User: What surface does this minibinder cover on its target, a halocyanin domain protein from Halobacteriales?

Target: MLAATGSAVAAALAGCLGGGGPSATSDDWEYLEDGPDYGGWFDDTGNFEGTVDWTGRDSVTIDVGAGDDGRLFAPPAVRVDAGTTITWEWSGAGGPHNVVAEDGSFDSGSSTASGDATYEYTPESTGTYRYVCVPHESMGMVGAVDVV

Starting binder: SAFAEFFDSKPSEEYMKIYEKYFRLMRKNLTEEGLEKYKEEAKKEIGEEKAEFVKEQLDRLWERYKRRNR

The two are predicted to dock like this:
Amino acid sequence: MLAATGSAVAAALAGCLGGGGPSATSDDWEYLEDGPDYGGWFDDTGNFEGTVDWTGRDSVTIDVGAGDDGRLFAPPAVRVDAGTTITWEWSGAGGPHNVVAEDGSFDSGSSTASGDATYEYTPESTGTYRYVCVPHESMGMVGAVDVV
Amino acid sequence: SAFAEFFDSKPSEEYMKIYEKYFRLMRKNLTEEGLEKYKEEAKKEIGEEKAEFVKEQLDRLWERYKRRNR
Repeated sequence: MLAATGSAVAAALAGCLGGGGPSATSDDWEYLEDGPDYGGWFDDTGNFEGTVDWTGRDSVTIDVGAGDDGRLFAPPAVRVDAGTTITWEWSGAGGPHNVVAEDGSFDSGSSTASGDATYEYTPESTGTYRYVCVPHESMGMVGAVDVV
Repeated sequence: SAFAEFFDSKPSEEYMKIYEKYFRLMRKNLTEEGLEKYKEEAKKEIGEEKAEFVKEQLDRLWERYKRRNR
């Protein structure tokens, strides 16, 4: 039976899998039924399942460096009320990351691989704000904030 | 080559910082003309060897943009 000998194989597999970031998805997220159309923005973003409804909260947290490769924002798309504080928290996985809005409205600066880094932004104007991790944008490490 | 040694050694952080500068410039002028302008400016600023990395990353950015906005 392969299951019994699998503890040595499972240990090797566990070692191979142990380098990733936090989970790319969460069962606690409630998705909008009628969220924004991002026009293909998330086509290469494997954890995109829609826009997470975070309206009614004072503050929210997005993981930077989520998923098996550590190259995702989790969640990648969120709706918040204007005035909500968004905190991006770096996991330390996946290499250097940053948070850079397409229109320049927020920018965390030079990328860092630190697992201790955070960046906060409090949007005041309604709109849909696309952002990227510059080093990994071509690999689909992108996000969006829908401010209502 | 110096390019290969860059990826096998410490200067990769330097090249990433250089690319981040040109990424931000490119995003403000995301056109075919902008792409060629910033490739030429990178070559003039940092020399052909270092600019090859930047030009490759700008090409990837442009191809992703075209796929999303065609």

Model: It covers mostly loops, using its helices 2 and 4. The target offers nonpolar side chains at W41, V134 and P135, and acidic ones at D44, E102, D107 and E137. All structures and binding effects here are computed, not measured.

User: What does E20R+R64M do to the binder?

Model: It is computed to be unfavorable, with no reliable pose. In the parent sequence, binder E20 hydrogen-bonds to target S111, while binder R64 pairs with target D44 and E137 and bonds to the W41 backbone. Reversing one charge and removing the other probably disrupts these links.

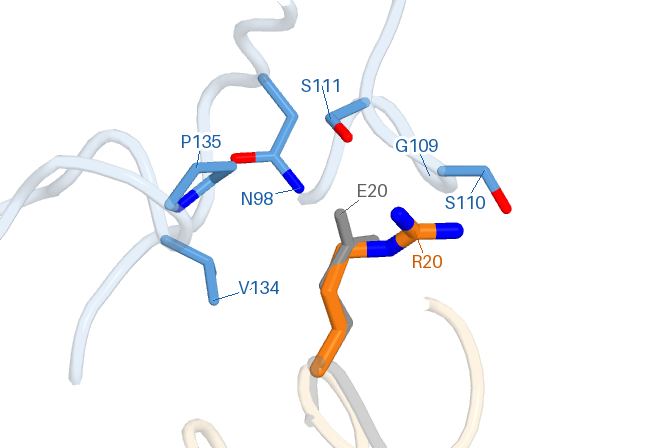
E20R near target S111 and V134, overlaid on the earlier pose, with the old side chain gray, the new one orange and target residues blue. Throughout, dashed lines are the polar contacts of just the one model drawn; a bond that most other predictions lack is treated as absent in the text.

User: And R27Y+L61K?

Model: This too is computed to be unfavorable, and its placement is uncertain. Tyrosine cannot reproduce binder R27's salt bridge to target E102. Binder L61 only grazes target E137, and a lysine there brings no evident rescue.

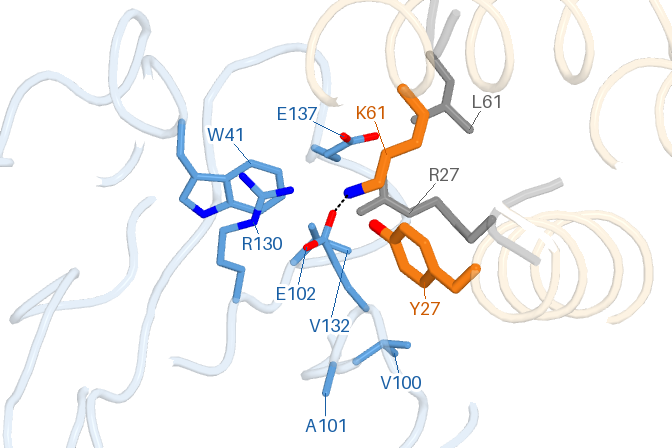
R27Y+L61K with target W41, E102 and E137.

User: What about E20S+R68W?

Model: The pair is computed to be unfavorable, again without a dependable pose. Serine may be too short to reach target S111 as glutamate does, and tryptophan may fit poorly where binder R68 rests on target W41.

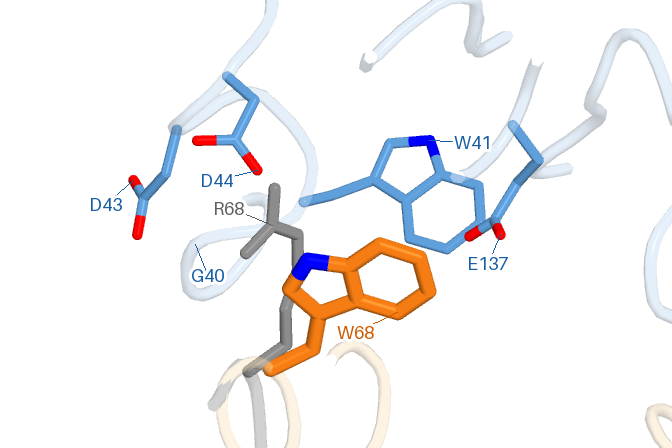
R68W near target G40 and W41, superimposed on the earlier pose.

User: How does M16V+R68I fare?

Model: It is computed to be strongly favorable and becomes the parent sequence. Binder I68 lies against target G40 as well as W41, a patch that plausibly suits a compact nonpolar group. V16 gives up methionine's contact with target P135 and just brushes S111.

The pose also shifts. Binder Y19 and E20 now meet target P135, with Y19 hydrogen-bonding to its backbone, while packing is lost between Y19 and target V134, F23 and V132, and R27 and E102. Neither mutation can take sole credit.

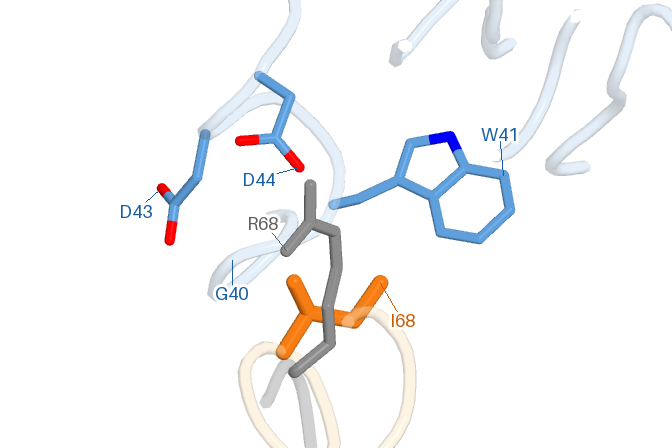
R68I beside target G40 and W41.

User: What happens with A4V+R24V?

Model: That variant is computed to be unfavorable. Binder R24 pairs with target D107, bonds to the G109 backbone and leans on V134, whereas valine makes no lasting contact. Position 4 also loses its faint touch on target R71, though the arginine seems the greater loss.

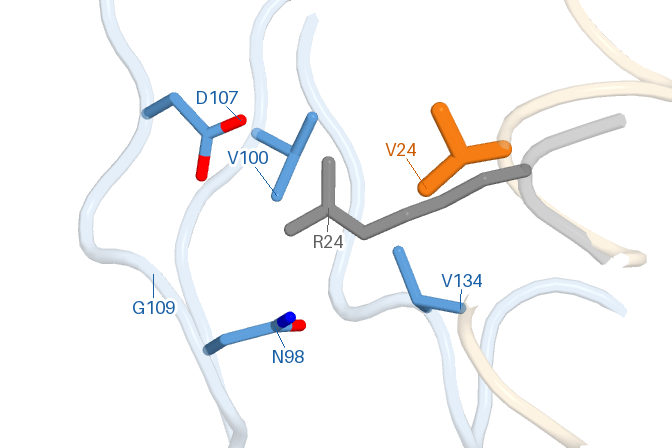
R24V with target D107, G109 and V134.

User: And D8Q+R67K?

Model: Together they are computed to be unfavorable. Binder K67 keeps the salt bridge to target D44, but neutral Q8 loses aspartate's bridge to target R71. That may explain the decline, although lysine could also be an imperfect substitute.

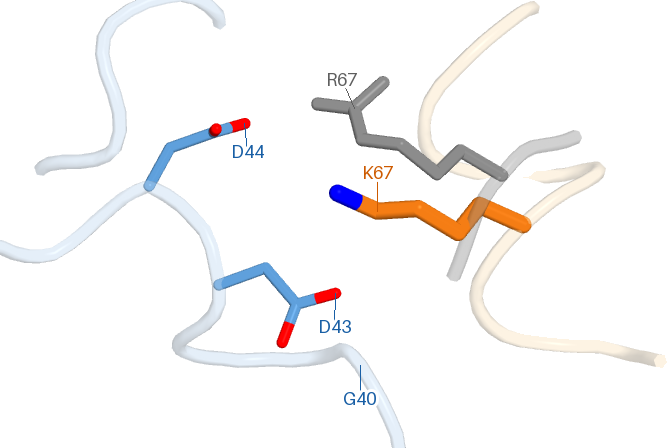
R67K near target D43 and D44.

User: What comes of E20L+R60L?

Model: It is computed to be strongly unfavorable. Binder L20 still touches target V134 but cannot hydrogen-bond to S111, and Y19 loses its bond to target P135. Binder R60 only skims target S138 and M139, so the loss of contact at L60 probably matters less.

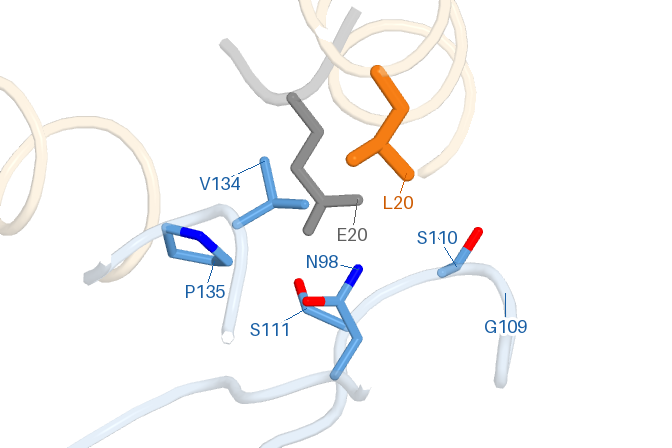
E20L with target S111, V134 and P135.

User: How about R27N+R64L?

Model: This is computed to be unfavorable by a wide margin, with no credible pose. In the parent sequence, binder R27 now pairs with target E137 and rests on V132, while R64 holds D44 and the W41 backbone. Shorter, neutral side chains likely leave those acids without partners.

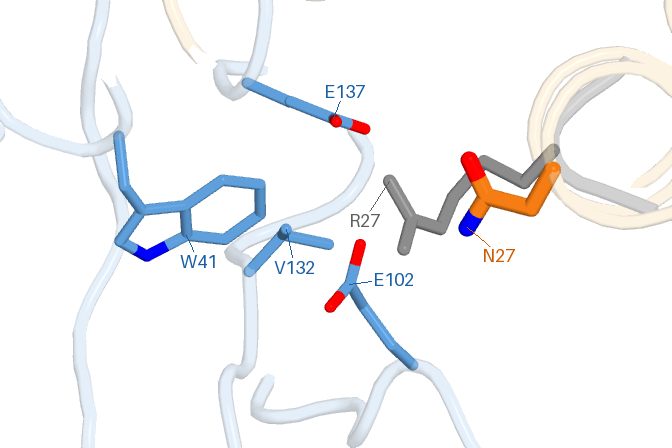
R27N near target V132 and E137, placed on the earlier pose.

User: And E20G+R27A?

Model: The effect is computed to be highly unfavorable, and the binder has no clear placement. The side chains that reach target S111 and E137 are stripped away, and glycine may also loosen helix 2.

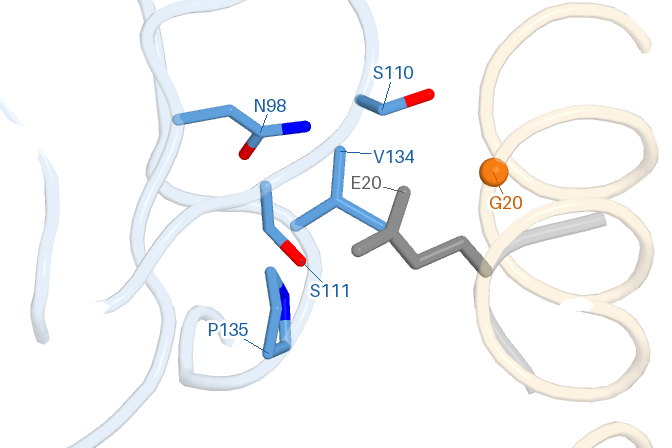
E20G beside target S111, V134 and P135.

User: What does F23I+R64H give?

Model: It is computed to be unfavorable. Binder I23 contacts target V134 as phenylalanine does, but H64 only brushes D44 and E137, losing the salt bridge and the W41 backbone bond. Histidine, shorter and mostly neutral, is the likelier cause. Binder Q57 also loses its hydrogen bond to target S138.

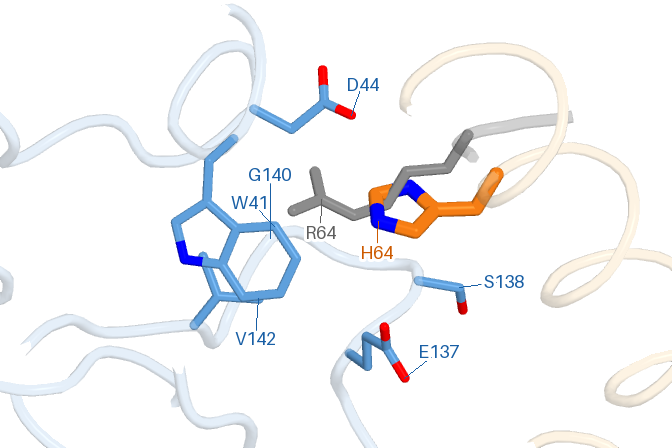
R64H with target W41, D44 and E137.

User: What about Y19L+F23M?

Model: This variant is computed to be favorable and is the new parent sequence. Binder L19 stays against target P135, without the backbone bond, and M23 stays against V134. Binder F7 gains contact with target H136. The nonpolar surfaces may fit together better, but the contacts do not show which mutation helps.

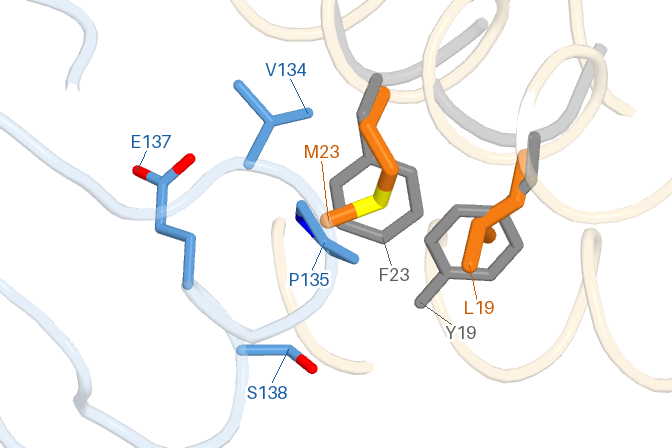
Y19L+F23M beside target V134 and P135.

User: And L19F+M23P?

Model: That combination is computed to be unfavorable. Binder F19 hardly reaches target P135, and although P23 still meets V134, proline probably distorts helix 2. Binder R27 loses packing against target V132 and E137, and F3 against H136. New contacts from binder E20 to target S110 and from Q57 to the P135 backbone evidently do not compensate.

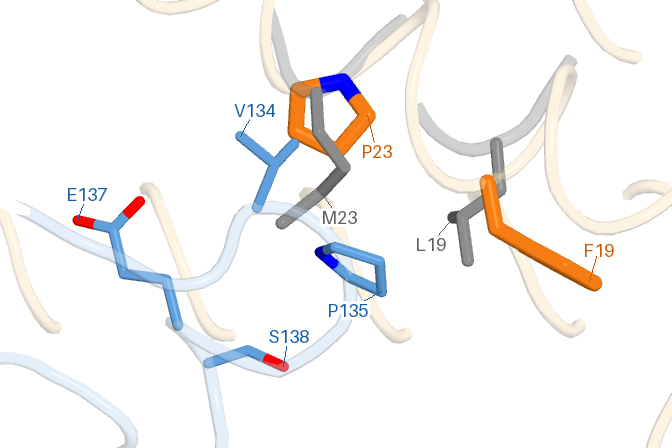
L19F+M23P with target V134 and P135.

User: How does F3V+E20Q turn out?

Model: It is computed to be markedly unfavorable. Binder V3 keeps phenylalanine's contact with target M139 but not H136. Q20 bonds to target N98 and the S111 backbone, yet loses the S111 side-chain bond and the contact with P135. Binder L19 also leaves target P135, and R27 leaves V132. Even glutamine may be a poor stand-in for glutamate, though the smaller residue at 3 could share the blame.

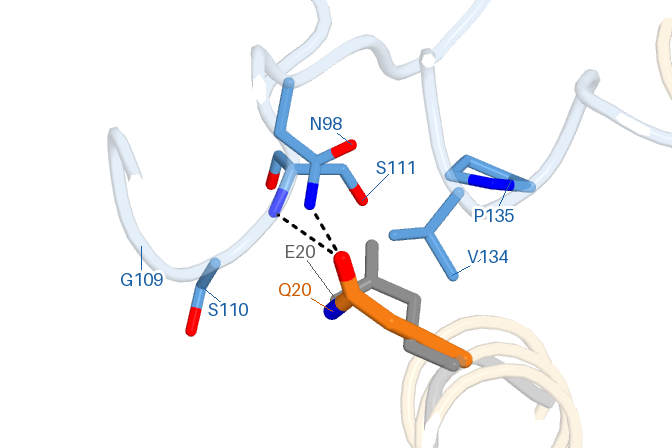
E20Q near target N98, S111 and V134.

User: What about L19Y+L30M?

Model: The pair is computed to be favorable and carries forward as the parent sequence. The restored binder Y19 again hydrogen-bonds to the target P135 backbone, while binder F7 loses packing on P135 and M23 on V134. Loop position 30 has no stable target contact before or after. The bond may help, but an earlier variant improves while losing it, so the contacts are not a full explanation.

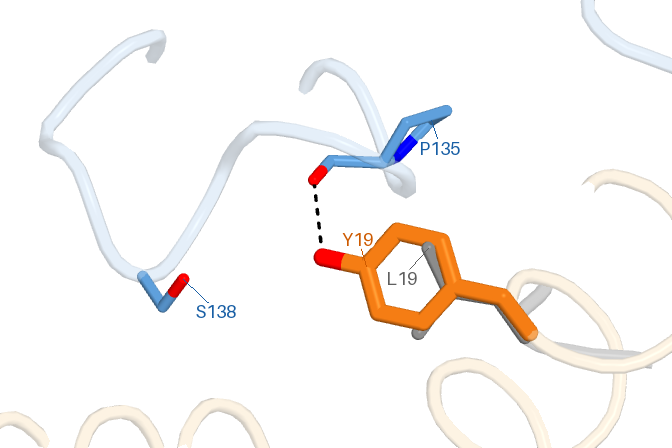
L19Y beside target P135 and S138.

User: And F3Y+L61W?

Model: This is computed to be strongly unfavorable. Binder Y3 stays on target M139, and W61 adds a hydrogen bond to leucine's contact with E137. Binder F7 gains target M139 and M23 regains V134. However, Y19 loses its P135 bond, R24 its packing on V134, and R27 its packing on E137. The added bulk may push these neighbors out of position.

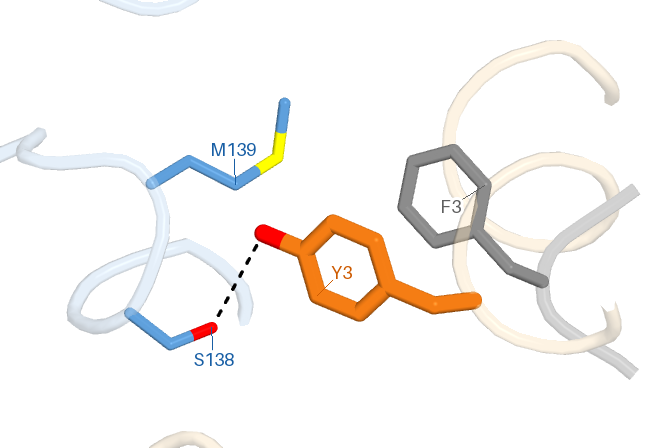
F3Y near target S138 and M139.

User: What does E20K+L61Y do?

Model: It is computed to be very unfavorable, leaving no trustworthy pose. Lysine cannot accept hydrogen bonds as binder E20 can from target N98 and S111, and tyrosine may crowd the spot where L61 meets target E137.

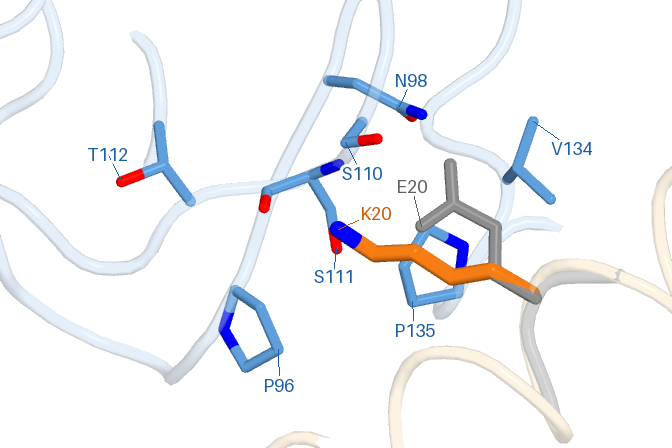
E20K near target N98 and S111, overlaid on the earlier pose.

User: Which design is best overall?

Model: The one carrying M16V+F23M+L30M+R68I, with Y19 restored. It is computed to be far more favorable than the start, and its interface is confidently predicted.

Final binder: SAFAEFFDSKPSEEYVKIYEKYMRLMRKNMTEEGLEKYKEEAKKEIGEEKAEFVKEQLDRLWERYKRINR

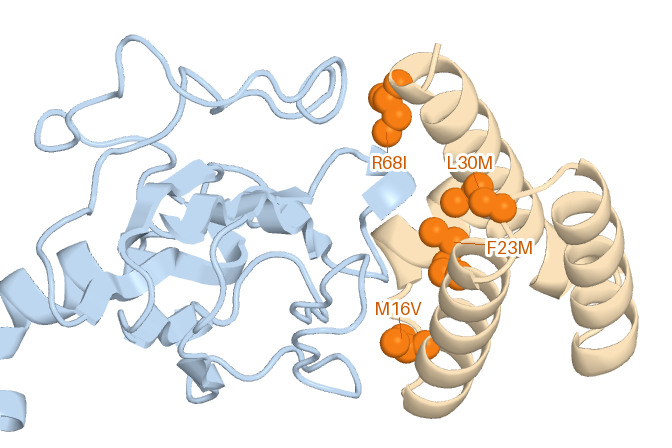
The final complex, with the target pale blue, the binder pale orange and side chains that differ from the start as orange spheres.

User: What does this target want from a binder?

Model: The predictions favor glutamate at binder position 20, bonding to target N98 and S111. Every variant replacing it does worse, though always alongside another mutation. They also favor long, positive side chains facing the target's acids: R24 at D107, R27 at E102 and E137, and R64 and R67 at D44. Binder Q57 adds a hydrogen bond to target S138.

Around these, they favor close packing: binder F3 on target M139, V16 on P96, Y19 or L19 on P135, L61 on E137, and I68 on G40 and W41. They argue against neutralizing the arginines, placing proline in helix 2, or putting bulky aromatics at 61.